The binder covered a helical face of a PPE domain-containing protein from Carbonactinospora thermoautotrophica, where small nonpolar side chains lay among polar and charged ones.

Target sequence: MVSREDHIRMWQEIHAGDPMRINSAGSGWNQLANDYAIVAARLREEIAKSAHVWQGQAAEEFRAELSKLEQRTRGFIEQASGFGEVMFALAKALGEAQSRMPEVPPERNIFQEGYAEAKEFVTGE

Starting binder, a nanobody: QVQLVESGGGLVQSGDSLRLSCTASGRTFSIKSMGWYRQAPGKRRELVADIYKTGFTVYADSVKGRFTISRDNTKDTVYLQMNSLKPEDTAVYYCNAFAGDEFIDYWGKGTQVTVSS

This is the structural model for those sequences.
């Protein structure tokens, strides 16, 4: 059995979090993943361009280093998008909890409640 | 070690659709993304589409809205649905798998897609 005071506290605790801010953080992580995808694409393009105009051992070593950077950038895409998905799941779960838990009605003083109950009993209203 | 096998290429007319597939085998647990690149004669190889384990996708601007990459979670298989094909899409399409923990790319042998007017 949940008391009125326990219900108020639970409602306040659930509503201390803001699903929209959490969802926005998730969107931020996805934007970061997209930015990394742009960087990775630029690195691939520059590697390909250099192969047309610069050959030799030194050129191949330089392109190998750029390929490592491109691969590391793609590793960050996976990580950032993973954080995004966690944030979206949290926002969804919190929003559902907030929508299912009814707000407690404004407190009525005991005289108003006692009068209303007595009036209802006598009048049937 | 990972091996990639592509299928679904061919000759089609402008406006047609094709579906490419690529199945990975071997040590596939380390794969973080799979995708498609293409190379036309006389041109640089370019990314077409990429899909990460998280479901995050990347598309080249030239194919957005026409191509869709998807993954079968149960088969280590990636698909590229190519709609509204244009002669400019003519290329060899290569499957790619990225093993992120080791920073290694694996490549398929490629499949030819030819779009005639």
């Amino acid at each position: 059995m949940v008391s009125r005071e326990d219900h108020i506290r639970m409602w306040q605790e659930i509503h201390a979090g803001d699903p929209m801010r959490i969802n926005s953080a998730g969107s931020g992580w996805n934007q970061l993943a997209n930015d990394y995808a742009i960087v990775a694409a630029r690195l691939r393009e520059e590697i390909a361009k250099s192969a047309h105009v610069w050959q030799g051992q030194a050129a191949e070593e330089f392109r190998a280093e750029l390929s490592k950077l491109e691969q590391r950038t793609r590793g960050f895409i996976e990580q950032a998008s993973g954080f995004g998905e966690v944030m979206f799941a949290l926002a969804k779960a919190l929003g559902e909890a907030q929508s299912r838990m009814p707000e407690v009605p404004p407190e009525r003083n005991i005289f108003q409640e006692g009068y209303a109950e007595a009036k209802e009993f006598v009048t049937g209203e | 070690q990972v091996q990639l096998v592509e299928s679904g290429g061919g000759l089609v007319q402008s406006g047609d659709s094709l579906r490419l597939s690529c199945t990975a085998s071997g040590r596939t647990f380390s794969i973080k993304s799979m995708g498609w690149y293409r190379q036309a004669p006389g041109k640089r190889r370019e990314l077409v589409a990429d899909i990460y384990k998280t479901g995050f996708t990347v598309y080249a601007d030239s194919v957005k809205g026409r191509f869709t990459i998807s993954r079968d979670n149960t088969k280590d298989t990636v698909y590229l649905q190519m709609n509204s094909l244009k002669p400019e899409d003519t290329a060899v399409y290569y499957c790619n798998a990225f093993a992120g923990d080791e920073f290694i790319d694996y490549w398929g042998k490629g499949t030819q897609v030819t779009v005639s007017s």

Every structure and binding outcome here was computed, not measured. Numbering ran sequentially along each chain, without an antibody scheme. Each candidate was made from, and compared with, the best design so far, called the parent.

When Phe103Leu was introduced in CDR3, the predicted complex was much tighter. Both residues lay against target Gln71 and Arg72 and hydrogen-bonded to Gln71 through the backbone, so the contacts did not explain the gain. This candidate became the parent.

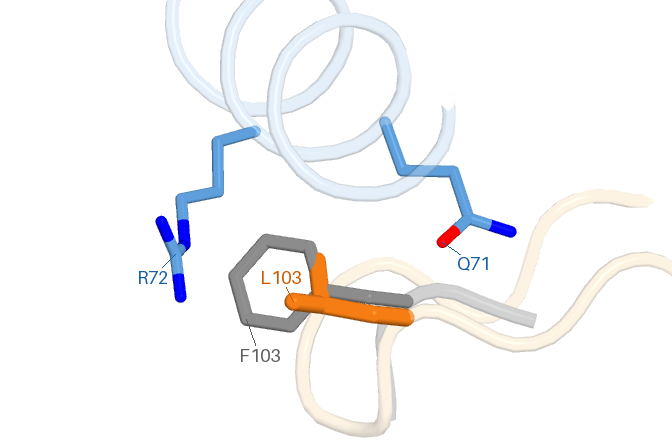
Phe103Leu beside target Gln71 and Arg72, with the old side chain gray, the new one orange and target residues blue. These views use one predicted model apiece and draw its polar contacts as dashes; the text goes by what most predictions agree on, which may be fewer bonds.

The predicted effect of Ile104Pro on affinity was beneficial. Either residue only grazed target Gln71, but neighboring contacts changed. Binder Asp101 took over from Leu103 against target Gln71 and Arg72, binder Phe98 reached target Gly75, and binder Asp105 lost its hydrogen bond to Gln71. Proline restricts the backbone and may have favored a better CDR3 shape. The edit was kept.

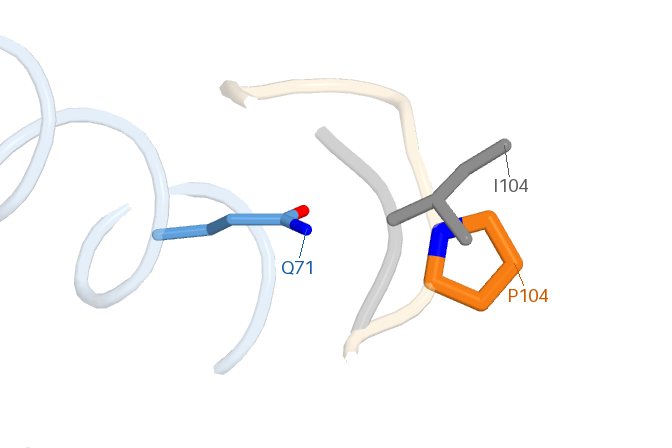
Ile104Pro near target Gln71.

For Glu102Ser, the affinity prediction came back flat. The CDR3 glutamate had only brushed target Gln71 and serine made no lasting contact, so there was apparently little to lose. The parent stayed.

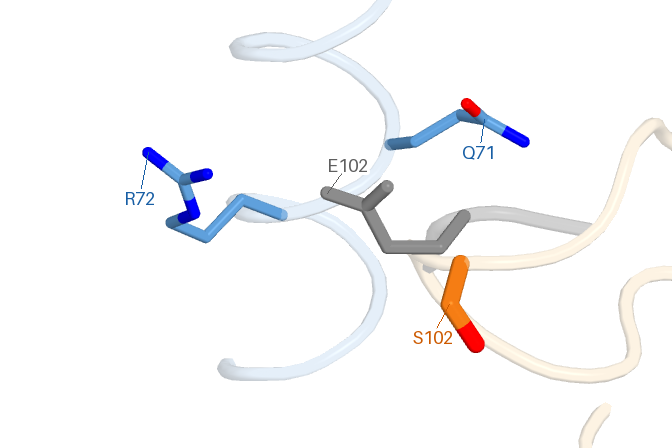
Glu102Ser near target Gln71 and Arg72.

The binder with Phe56Glu was predicted to underperform the parent. The CDR2 ring had covered target Asn30, Ala33, Asn34, Ile77 and Ser81. Glutamate lost Asn30 and hydrogen-bonded to Ser81, but probably suited the nonpolar alanine and isoleucine poorly. Binder Lys32 and Tyr52 also slipped off target Glu78, and a new salt bridge from binder Asp50 to target Arg44 did not compensate.

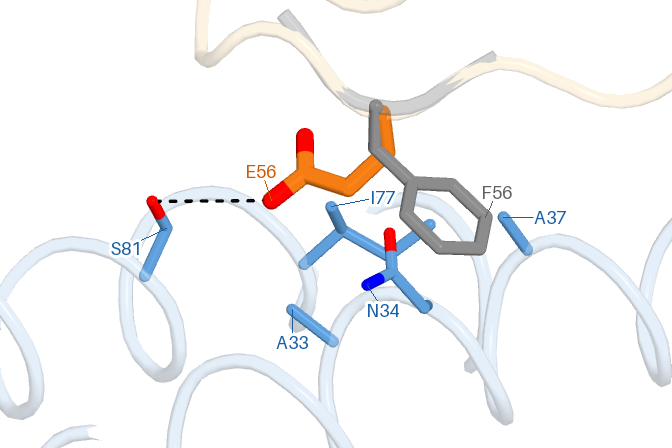
Phe56Glu with target Ala33, Asn34, Ala37, Ile77 and Ser81, the old binder laid onto the new pose.

With Phe56Val, the modelled complex was much weaker. Valine reached only target Asn34 and Ile77, and binder Lys32 and Tyr52 again left target Glu78. Being hydrophobic was evidently not enough without the ring's reach.

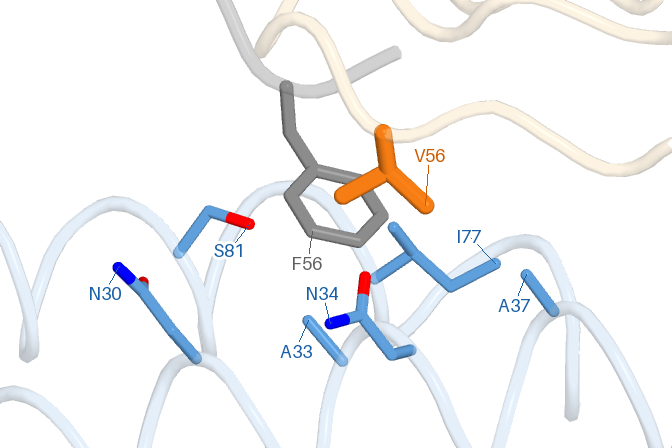
Phe56Val with target Asn30, Ala33, Asn34, Ala37, Ile77 and Ser81.

The expected effect of Lys32Asn, in CDR1, was detrimental. Asparagine still touched target Glu78 but, being shorter and neutral, could not keep lysine's salt bridge, the likely cause of the drop.

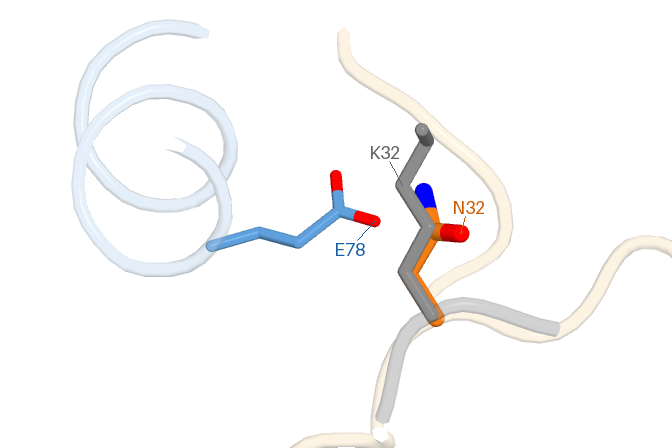
Lys32Asn beside target Glu78.

For Asp105Gly, predicted affinity fell steeply. The CDR3 aspartate had formed a salt bridge with target Arg74, and the candidate could not be placed reliably on the target. Losing that charge pair may have unseated the loop, as may glycine's flexibility.

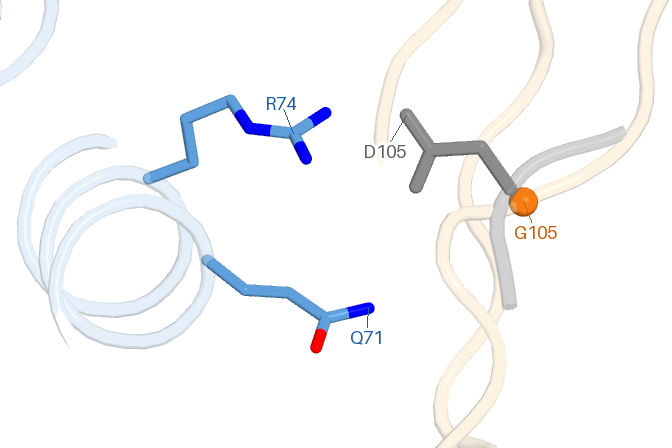
Asp105Gly with target Gln71 and Arg74, the variant laid onto the earlier design's pose.

The binder with Thr54Ser and Leu103Glu was predicted to outbind the parent. In CDR2, serine kept threonine's hydrogen bond to target Ser81 and also touched target Glu85. Glu103 kept the backbone bond to target Gln71, and binder Asp105 regained its own hydrogen bond to Gln71. Neither edit could be credited alone, and both were carried forward.

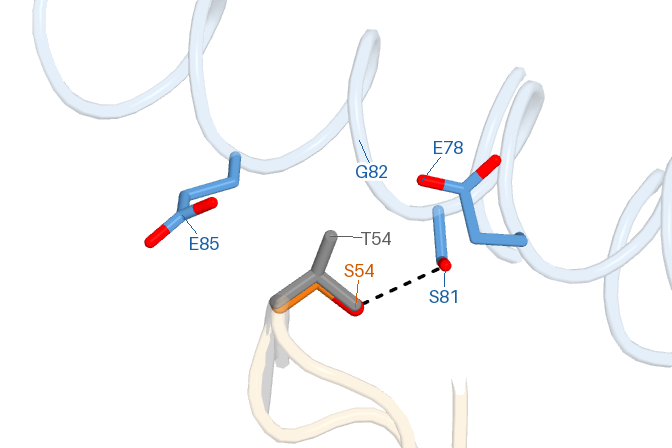
Thr54Ser among target Glu78, Ser81, Gly82 and Glu85.

When Lys32Gly and Glu103Thr were introduced, the predicted complex was far weaker. Glycine gave up the salt bridge and nearly all contact with target Glu78, although binder Ser33 gained a backbone hydrogen bond there. Thr103 kept its backbone bond to target Gln71, while binder Asp101 and Asp105 lost contacts with that residue. The result echoed Lys32Asn, but either edit could have contributed.

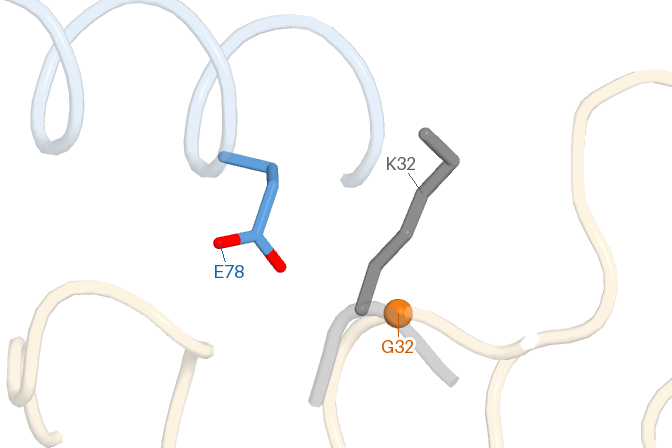
Lys32Gly beside target Glu78.

The computed effect of Ser54Pro with Phe98Tyr was strongly detrimental, and no dependable pose emerged. Proline lacked a hydroxyl to offer target Ser81, while tyrosine added one to a CDR3 ring that had rested on target Gln71, Arg74 and Gly75. Their effects could not be separated.

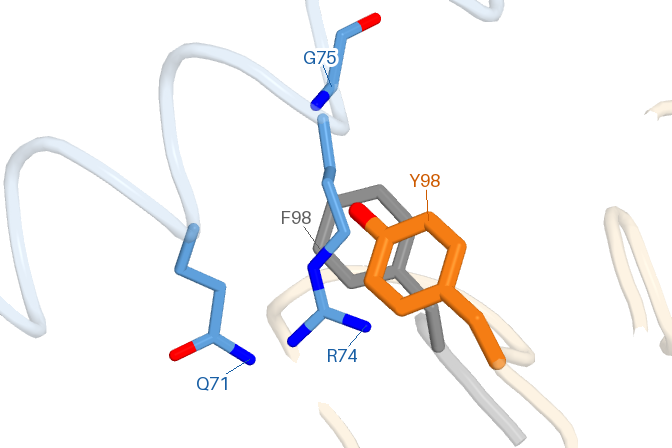
Phe98Tyr with target Gln71, Arg74 and Gly75.

For Phe98His, the affinity prediction went down. Histidine held target Gln71 and Arg74 but not Gly75. Binder Lys32 also lost its salt bridge, and binder Asp101 left Gln71. The smaller, more polar ring probably covered the helix less well beside glycine, which leaves room for a flat side chain.

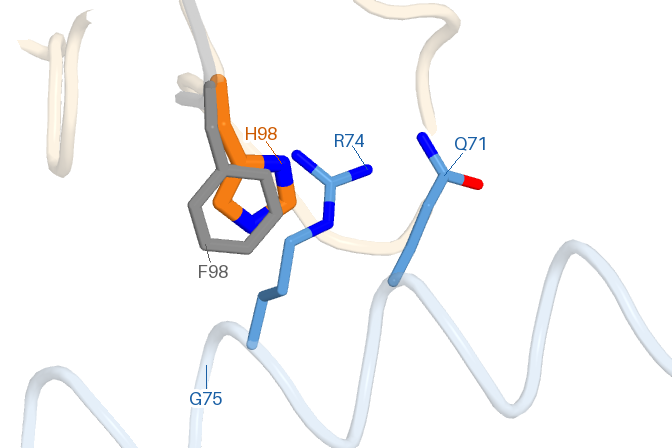
Phe98His with target Gln71, Arg74 and Gly75.

The binder with Glu103Phe was predicted to roughly match the parent, which was retained. The backbone bond to target Gln71 persisted. Restoring the original residue suggested that this side chain mattered little in the loop that now contained Pro104.

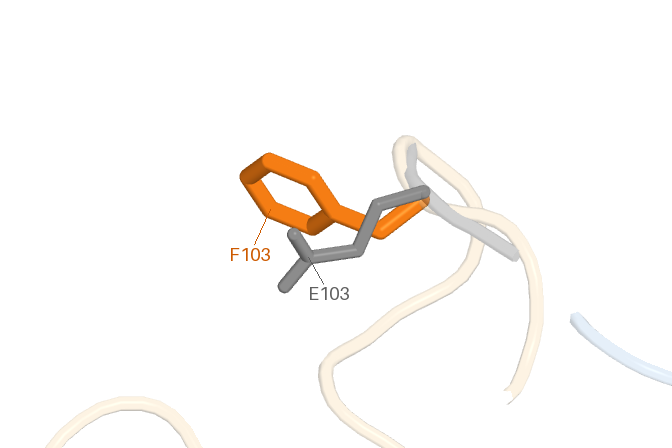
Glu103Phe, with no target residue near enough to draw.

With Tyr52His in CDR2, the modelled complex was much weaker. Histidine still met target Ile77 and Glu78 and even hydrogen-bonded to Glu78. However, binder Ser54 no longer nestled against target Ser81 and Glu85, and binder Arg44, in the framework, moved from target Ala48 to Ala51 and near the like-charged Arg63. The larger tyrosine may have set how the whole nanobody sat.

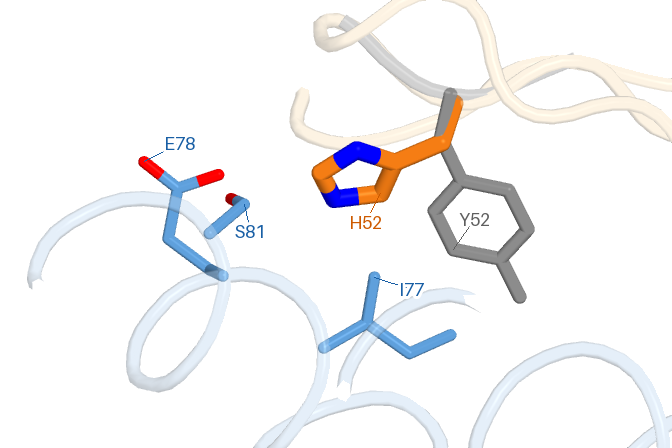
Tyr52His with target Ile77, Glu78 and Ser81, the old binder laid onto the new pose.

For Gly100Asn, essentially no effect on affinity was expected, and the parent stayed. Both CDR3 residues only skimmed target Gln71. The salt bridge from binder Lys32 to target Glu78 disappeared without a clear penalty, a caution against reading too much into one modelled bond.

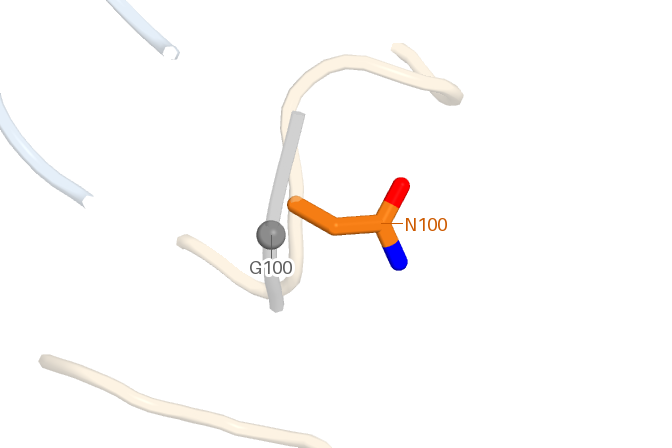
Gly100Asn, with no target residue near enough to draw.

For Phe56Gln, predicted affinity dropped. Glutamine kept target Ala33, Asn34 and Ile77 but lost Ser81, and binder Lys32 and Tyr52 came off target Glu78. A neutral side chain thus behaved much like glutamate, pointing to the missing ring more than to charge.

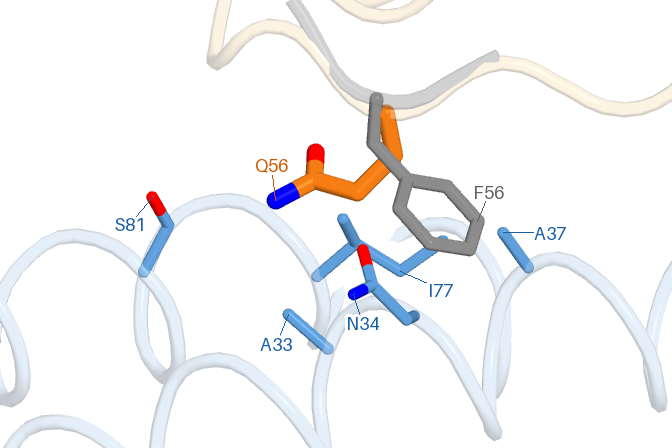
Phe56Gln with target Ala33, Asn34, Ala37, Ile77 and Ser81, the old binder laid onto the new pose.

The binder with Ser54Lys was predicted to fall short of the parent. Lysine touched target Glu85 without forming a salt bridge, and gave up the hydrogen bond and close fit with target Ser81. A short hydroxyl side chain seemed to suit this spot better.

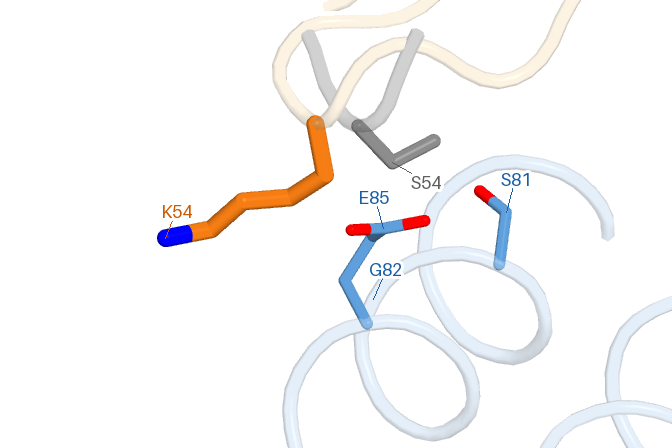
Ser54Lys beside target Ser81, Gly82 and Glu85.

When Ser54His and Phe98Ser were introduced, the predicted complex was far weaker, with no trustworthy pose. The pair replaced the hydroxyl facing target Ser81 with a bulky ring and removed the ring over target Gln71, Arg74 and Gly75. Either change could have been responsible.

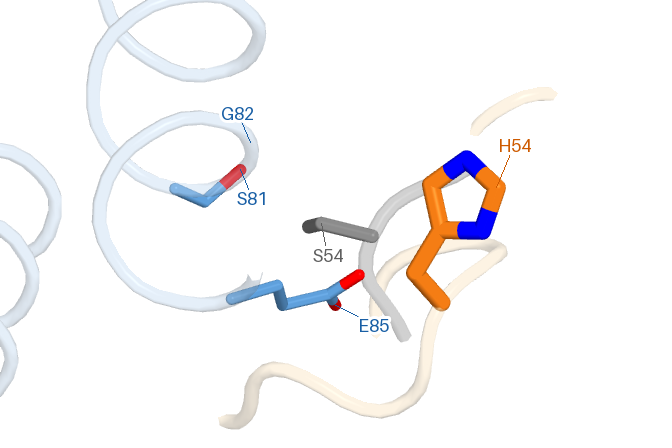
Ser54His beside target Ser81, Gly82 and Glu85.

The predicted effect of Val58Ala with Phe98Met was detrimental, and the pose shifted. In CDR2, alanine touched target Asn34 where valine had met Ala37. Methionine kept target Arg74 but traded Gln71 and Gly75 for target Arg44. Binder Lys32 left target Glu78 and approached the like-charged Arg74. Both edits may have loosened the fit.

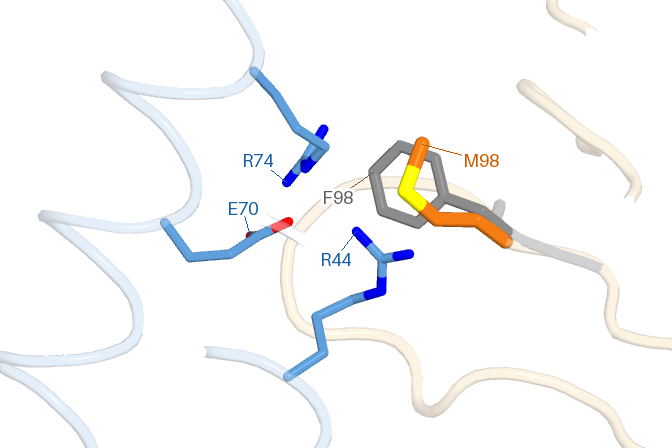
Phe98Met with target Arg44, Glu70 and Arg74, the old binder laid onto the new pose.

The best design overall carried Thr54Ser, Ile104Pro and glutamate in place of the original Phe103. It was predicted to bind far better than the start, with a confidently modelled interface.

Final sequence: QVQLVESGGGLVQSGDSLRLSCTASGRTFSIKSMGWYRQAPGKRRELVADIYKSGFTVYADSVKGRFTISRDNTKDTVYLQMNSLKPEDTAVYYCNAFAGDEEPDYWGKGTQVTVSS

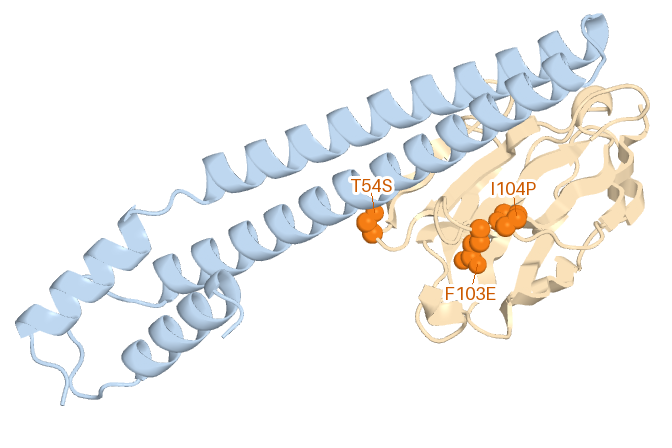
The final complex, with the target pale blue, the binder pale orange and side chains that differ from the start as orange spheres.

The predictions favored large aromatic side chains on the binder: Phe56 over target Ala33, Asn34, Ile77 and Ser81, Tyr52 on target Ile77 and Glu78, and Phe98 across target Gln71, Arg74 and Gly75. They also favored complementary charges, with binder Lys32 facing target Glu78 and binder Asp105 facing target Arg74, and a small hydroxyl at binder position 54 for target Ser81.

In CDR3, the predictions favored Pro104, which accompanied Asp101 settling against target Arg72, where it formed a salt bridge in the final model. Binder position 103 then contributed through its backbone, and positions 100 and 102 tolerated the edits tried. The changes to avoid were smaller or more polar replacements for the aromatic rings, loss of charge at binder positions 32 or 105, and long side chains at 54, even when such a change brought a new hydrogen bond or salt bridge.